Designing a minibinder for an archaeal triosephosphate isomerase

The target is the glycolytic enzyme triosephosphate isomerase, from Candidatus Aenigmatarchaeota archaeon.

Target sequence: MKLPLIIINFKSYTEGTGKRAVELAKICGKVSKENDINIIVSPQDADLFRISSWLDIPIFAQSVEPIEPGAHTGHELALAAKEAGASGTLINHSENRLTLNQISESIRVSEENNLTTVVCVPELNFAKEAAKFKPDFIAYEFPELIGTGRPISEVMPESVKKFVEEVSKIDSHIVPLCGAGISEGKDVKAALELGTKGVIVASAVVKSEDPGKVLEDMAKNLK

Starting binder, 92 residues: NLRELLQKLQNAESEEEQQGYFNELFQTASQLPTQERIRYLRRAIKFMQATAERIDYKRRHLGDTSEEWREEAIKKFRNQLIDDLVALVEAQ

In silico complex, binder last:
């Protein structure tokens, strides 16, 4: 997987739903191609196939559940996400917290279905526990900075640096990301300088009046 | 209690009233042991973030700008509490 990267979490915003999700993904794909960087979109489940049927862009599910195929009405099967065109999934986002056992099992079912795993963590001690399950990525997102425009790379730079160091001590193959308050290119550059290999961004792009301009600014600073 | 204080702050009719309720909130937090203070701050921050998002939604989707003055103050208070929370967490 090409690093450094940007993950655009569409969440459940109107601006990232249905036809608007396809238009936003087109913008992401254009910026990705023009800047030769990896931009991953993470739309709602209902939009996974909609986007994948139109675009050749990496798509991550926002979650999968640690279930096997079977009698699970209303649950999110990893196989279904894969067949809809997802190549990875977010796990344990602050808006959808899991227990450590659920995280471990979500990683297992994701790996069985060839889905890249991104485990979101709220603090360093949790990151160290999650690292023991050997996900592909761990994203450090201090919950109180999410959506504030106050980037974790500016507010808590020593915590981010320590996060990178401690995760690497447990498993050097785990790729560290940060997200929370990332809103412009200088925030991305600061995150990379602290040792992360990319960022997760949501409202700053998805709810922007000009997502392409915001993304272009971020893409230019991935180096 | 914290819930009542947050509701009063959200419904205050002037900047002076808002500041007064925030000062009370901040003073209460300062008297708590560290772990209780962290929990208190997190609850207050979450409420203020939800309030700011509600006001933003009304403005963007309903054209209702009547609470814009309240949104700025709420974000300012939230940011002050975030600074305190970060200091406590990083001192651990």
């Amino acid at each position: 997987m090409k690093l450094p990267l940007i993950i655009i979490n569409f969440k459940s915003y109107t601006e990232g739903t249905g036809k608007r999700a396809v238009e936003l993904a087109k913008i992401c794909g254009k910026v990705s191609k023009e800047n030769d960087i990896n931009i991953i979109v993470s739309p709602q489940d209902a939009d996974l196939f909609r986007i994948s049927s139109w675009l050749d862009i990496p798509i991550f599910a926002q979650s999968v559940e640690p279930i096997e195929p079977g009698a699970h009405t209303g649950h999110e099967l990893a196989l279904a996400a894969k067949e809809a065109g997802a190549s990875g999934t977010l796990i344990n986002h602050s808006e959808n917290r899991l227990t450590l056992n659920q995280i471990s099992e979500s990683i297992r079912v994701s790996e069985e279905n060839n889905l890249t795993t991104v485990v979101c963590v709220p603090e360093l001690n949790f990151a160290k526990e999650a690292a023991k399950f050997k996900p592909d990525f761990i994203a450090y997102e201090f919950p109180e900075l999410i959506g504030t425009g106050r980037p974790i790379s500016e507010v808590m730079p020593e915590s981010v640096k320590k996060f990178v160091e401690e995760v690497s001590k447990i498993d050097s193959h785990i790729v560290p990301l940060c997200g929370a308050g990332i809103s412009e290119g200088k925030d991305v550059k600061a995150a990379l300088e602290l040792g992360t290999k990319g960022v997760i961004v949501a409202s700053a792009v998805v709810k922007s009046e000009d997502p392409g301009k915001v993304l272009e600014d971020m893409a230019k600073n991935l180096k | 209690n914290l819930r009542e204080l947050l509701q009063k702050l959200q419904n205050a009719e002037s900047e002076e009233e808002q500041q007064g309720y925030f000062n009370e909130l901040f003073q209460t937090a300062s008297q708590l042991p560290t772990q209780e203070r962290i929990r208190y701050l997190r609850r207050a921050i979450k409420f203020m973030q939800a309030t700011a998002e509600r006001i933003d939604y009304k403005r963007r989707h309903l054209g209702d700008t009547s609470e814009e003055w309240r949104e700025e103050a709420i974000k300012k208070f939230r940011n002050q509490l975030i600074d305190d929370l970060v200091a406590l967490v990083e001192a651990q």

The site combines the target's hydrophobic Phe142, Val155 and Met156 with its charged Glu144, Arg150 and Lys207, and the binder meets it with helices 3 and 4. All structures here are predicted, and every binding outcome is inferred from them rather than measured. Each step makes one or more swaps in the working design, the best binder so far.

Step 1. Are N79S, I82T and V86I predicted to make this a weaker binder? Result: Yes, far weaker, so the starting design stays. In helix 4, Asn79 hydrogen-bonds to the backbone of target Arg150, Ile82 rests against target Glu144, and Val86 covers the target's hydrophobic patch. The variant cannot be placed reliably. Shorter polar side chains at 79 and 82, or extra bulk at 86, may spoil the fit.

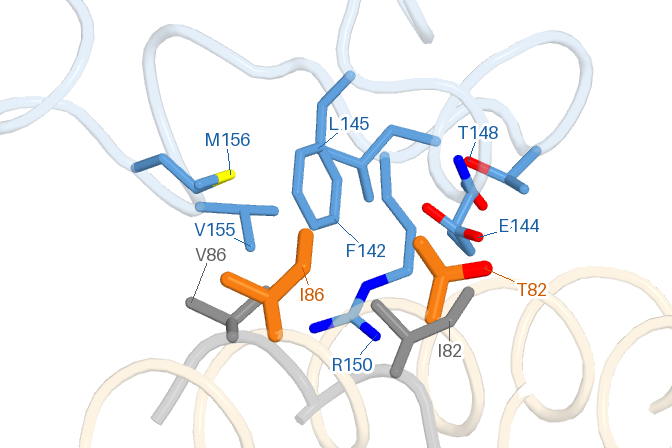
V86I and I82T near target Phe142, Glu144, Arg150 and Met156, with old side chains gray, new ones orange and target residues blue. Throughout, dashed lines are the polar contacts of just the one model drawn; the discussion ignores those that don't recur across predictions.

Step 2. Should I prioritize Q18M when choosing which binders to make? Result: No, predicted binding falls sharply. Gln18, in binder helix 2, has no consistent contact with the target, yet methionine there leaves the binding position uncertain. The contacts do not explain this loss.

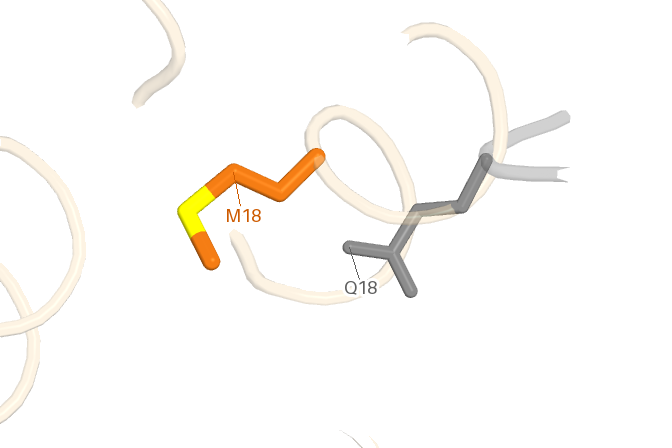
Q18M, overlaid on the earlier pose, with no target residue close enough to draw.

Step 3. Do L85M, V86T and V89T strengthen the binder's hold? Result: No, modelled binding gets much weaker. All three original helix 4 residues lie against target Phe142, and the variant finds no dependable placement. Threonine resembles valine in shape but carries a hydroxyl, which is plausibly costly to bury here. The more flexible methionine may also contribute.

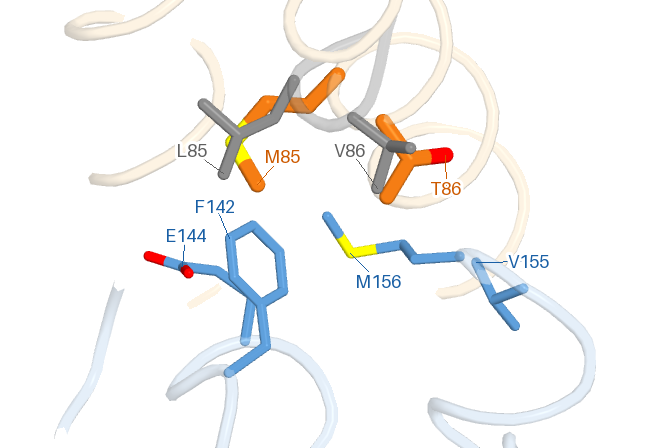
V86T and L85M beside target Phe142, Glu144, Val155 and Met156.

Step 4. Would the P33G variant be preferred over the working design? Result: Yes, it is predicted to bind better and becomes the working design. Position 33 lies in a binder loop, where neither residue steadily touches the target. Glycine frees the backbone and might let the helices settle differently, but the contacts offer no explanation.

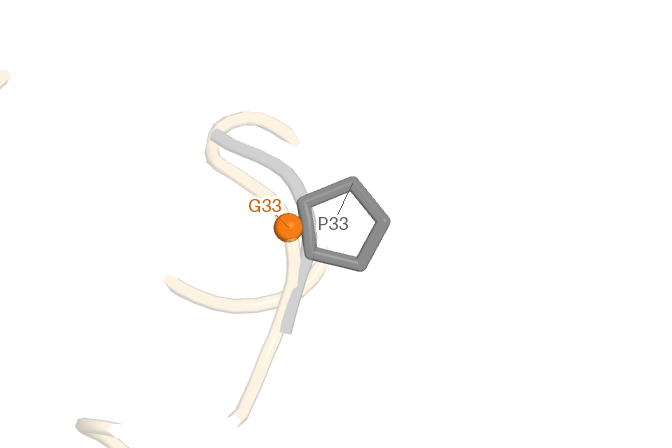
P33G, with no target residue within drawing range.

Step 5. Does the variant with E4Q, E68R and D84E show enhanced affinity? Result: Yes, computed affinity rises, and all three swaps carry forward. Position 4 in helix 1 and positions 68 and 84 in helix 4 make no lasting target contact before or after. The binder becomes less negative, which could matter, but no contact accounts for the gain.

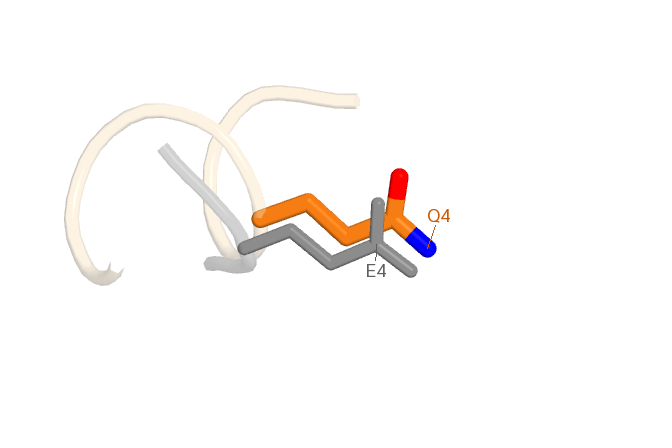
E4Q, with no target residue near enough to show.

Step 6. Do D56Q, N79D and V86W make this a weaker binder? Result: Yes, far weaker in the prediction, and they are dropped. Asp79 adds a salt bridge to target Arg150, and Trp86 still meets target Phe142 and Met156. However, Gln56 in helix 3 loses aspartate's salt bridge to target Lys207, while binder Val89 and Glu90 let go of target Phe142 and Ser159. The bulky tryptophan may push these neighbours away, though its effect is not isolated.

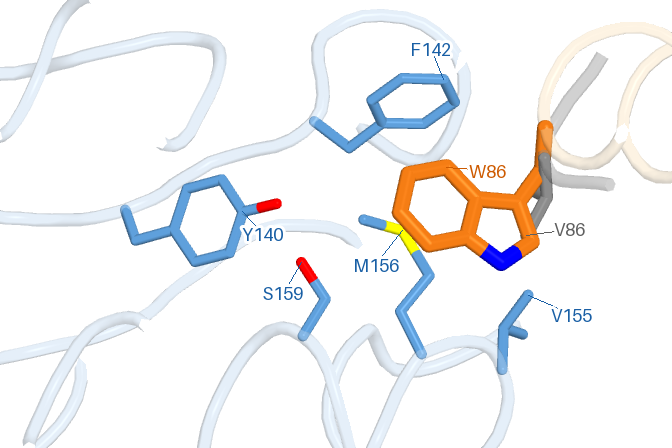
V86W among target Tyr140, Phe142, Val155, Met156 and Ser159.

Step 7. Should I prioritize R60Q, R78E and I82T? Result: No, expected binding falls steeply. Gln60 removes a positive charge near target Lys207, but Glu78 and Thr82 only graze target Thr148 and Glu144, where arginine and isoleucine sit snugly. The binder shifts, losing Asp56's salt bridge to target Lys207 and Asn79's hold on target Arg150. These losses seem to outweigh any relief from repulsion.

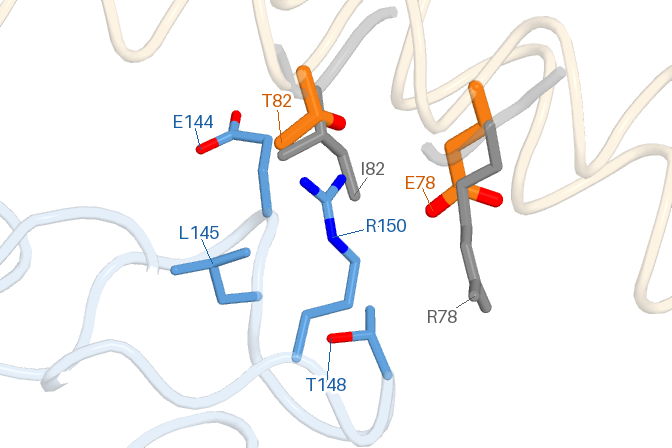
I82T and R78E near target Glu144, Leu145, Thr148 and Arg150.

Step 8. Do R42F, L85K and E90V strengthen the binder's grip? Result: No, predicted binding is much weaker, with no trustworthy docking arrangement. Phenylalanine cannot reproduce the salt bridge from Arg42 in helix 3 to target Glu144, nor valine the hydrogen bond from Glu90 to target Ser159. Lys85 also puts a charge where leucine meets target Phe142. Any of these could hurt.

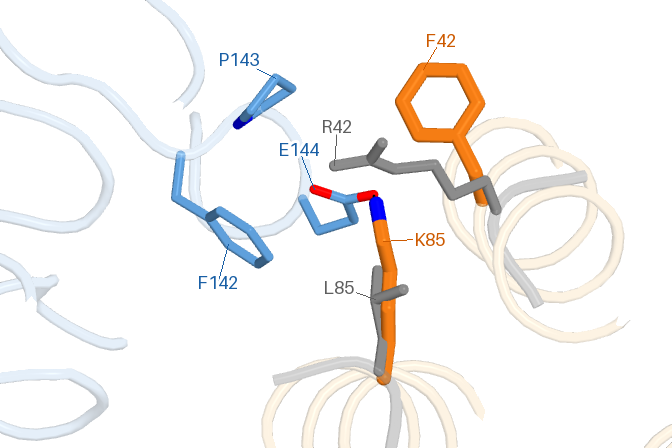
L85K and R42F beside target Phe142, Pro143 and Glu144.

Step 9. Would the variant with I45V, V89F and E90D be preferred for engaging the target? Result: No, the working design is predicted to bind better. Val45 keeps contact with target Glu144, and Phe89 reaches target Glu123 as well as Phe142. But the shorter Asp90 loses the hydrogen bond to target Ser159, and binder Val86 leaves target Phe142, perhaps displaced by the new ring.

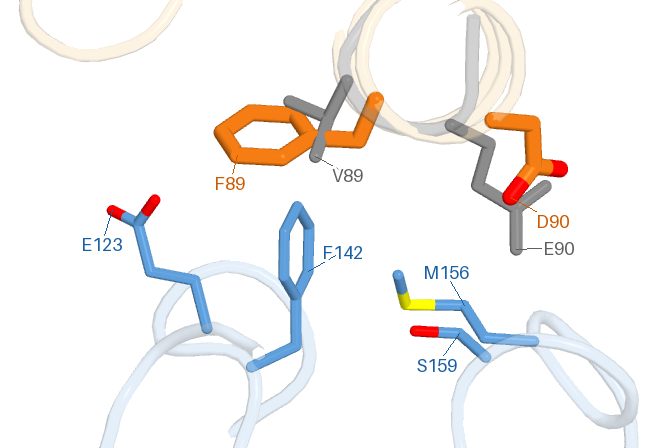
V89F and E90D with target Glu123, Phe142, Met156 and Ser159.

Step 10. Do D56E, R60A and R78K enhance affinity over the working design? Result: No, modelled affinity is diminished. Glu56 and Lys78 preserve charge yet lose, respectively, the salt bridge to target Lys207 and the contact with target Thr148. Ala60 makes no regular contact, and the binder moves, parting Asn79 from target Arg150. Side-chain length and shape appear to matter alongside charge.

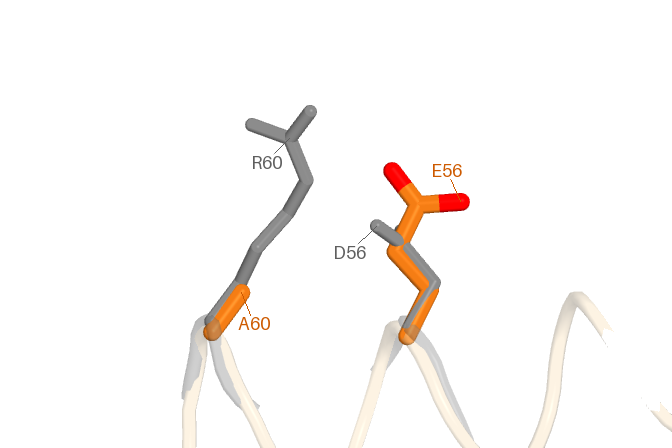
R60A and D56E, with the old binder overlaid on the new pose and no target residue close enough to draw.

Step 11. Do I82L, D83E and L85A weaken this binder? Result: Yes, predicted binding is far weaker, and no clear bound position emerges. In the working design, Ile82 leans on target Glu144, Asp83 pairs with target Arg150, and Leu85 spans target Phe142 and Glu144. Alanine probably leaves a gap, while the two conservative swaps may upset the geometry.

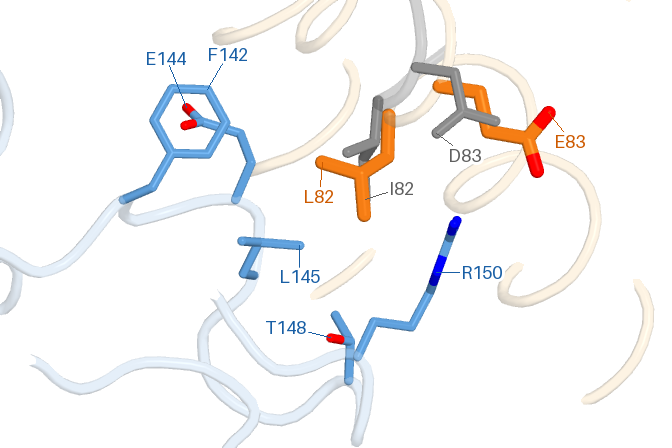
I82L and D83E near target Phe142, Glu144, Leu145 and Arg150.

Step 12. Should I prioritize E13S, Q35D and Q49N? Result: There is no particular reason to; computed binding is about the same, and the working design stays. Loop position 13 and helix 3 position 35 form no stable target contact either way. Gln49, also in helix 3, skims target Ile146, Gly147 and Thr148, and Asn49 merely brushes target Glu144 and Thr148, so little seems gained or lost.

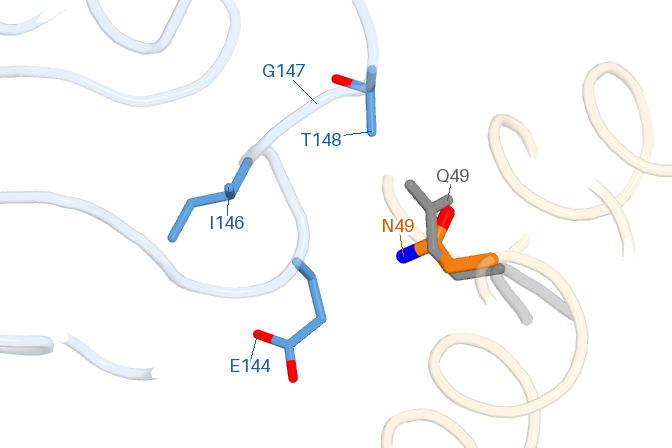
Q49N beside target Glu144, Ile146, Gly147 and Thr148.

Step 13. Do Q27A, Q49K and N79D strengthen the hold on the target? Result: Yes, predicted binding strengthens, and all three join the working design. Lys49 replaces a glancing contact with hydrogen bonds to the backbone of target Pro143 and Ile146, whose carbonyl oxygens suit its amino group. Asp79 keeps asparagine's contacts with target Arg150, binder Ile82 gains target Leu145, and Ala27 in helix 2 has no steady partner. Lysine is a likely contributor, but the swaps arrive together.

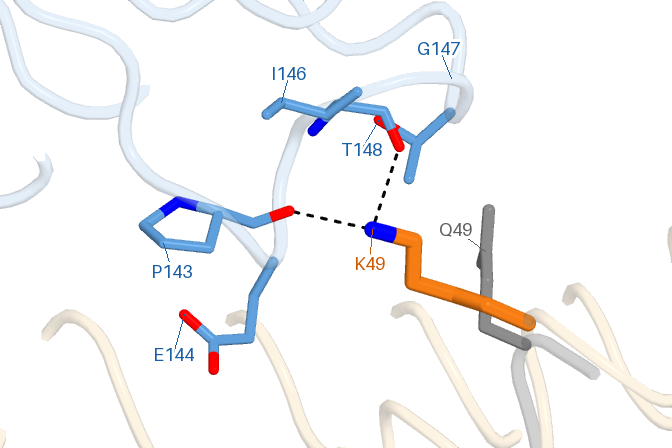
Q49K with target Pro143, Glu144, Ile146, Gly147 and Thr148.

Step 14. Would the variant with K49A, D83G and V86H be preferred? Result: No, the working design is expected to bind far better, and the variant's placement is unreliable. Alanine cannot make Lys49's hydrogen bonds. Glycine removes the charge that pairs with target Arg150 and may loosen helix 4, while histidine puts a polar ring where valine meets the hydrophobic patch.

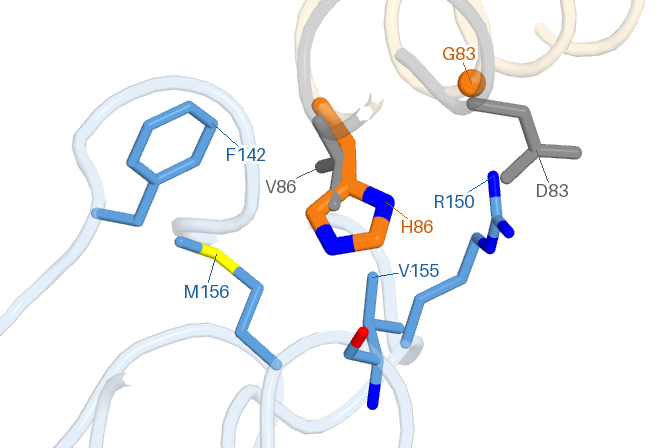
V86H and D83G near target Phe142, Arg150, Val155 and Met156.

Step 15. Does the K49F variant show enhanced affinity over the working design? Result: No, predicted affinity is diminished, so lysine stays. Phe49 lies against target Glu144 and Thr148 but cannot hydrogen-bond to target Pro143 and Ile146. Binder Arg78 and Asp79 also lose target Thr148 and Arg150. This single swap suggests that a long hydrogen-bond donor suits the position better than an aromatic ring.

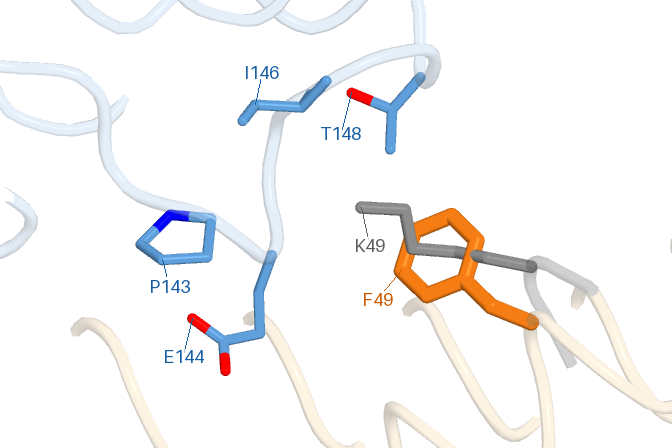
K49F beside target Pro143, Glu144, Ile146 and Thr148.

The best design comes from step 13 and carries E4Q, Q27A, P33G, Q49K, E68R, N79D and D84E. It is predicted to bind far better than the start, with a confidently modelled interface.

Final sequence: NLRQLLQKLQNAESEEEQQGYFNELFATASQLGTQERIRYLRRAIKFMKATAERIDYKRRHLGDTSERWREEAIKKFRDQLIDELVALVEAQ

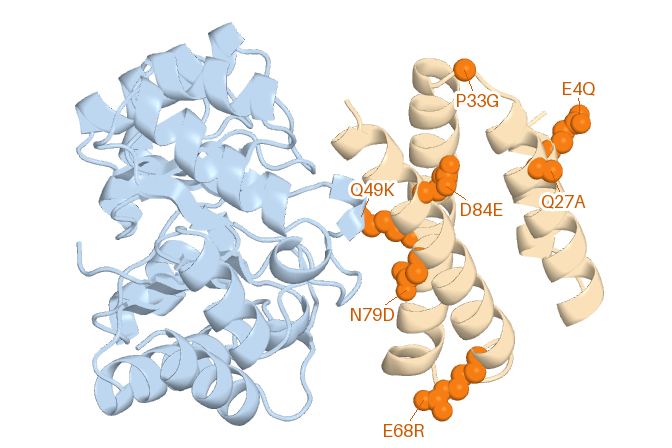
The final complex, with the target pale blue, the binder pale orange and side chains that differ from the start as orange spheres.

What does this target want from a binder? The predictions favor aliphatic side chains along helix 4: Leu85, Val86 and Val89 around target Phe142, and Ile82 against target Glu144 and Leu145. Around them, they favor salt bridges from binder Arg42, Asp56 and Asp83 to target Glu144, Lys207 and Arg150, respectively. Lys49 donates hydrogen bonds to the target backbone, aspartate or asparagine at 79 holds target Arg150, and Glu90 reaches target Ser159. Binder Ile45 and Arg78 add packing against target Glu144 and Thr148.

The predictions disfavor phenylalanine at 49, along with variants that resize the aliphatic residues, make them polar or disturb the salt bridges, even through conservative swaps. Most of that evidence comes from combined swaps, so the share of each position is uncertain. Swaps away from the interface can move predicted binding in either direction and should not be assumed harmless.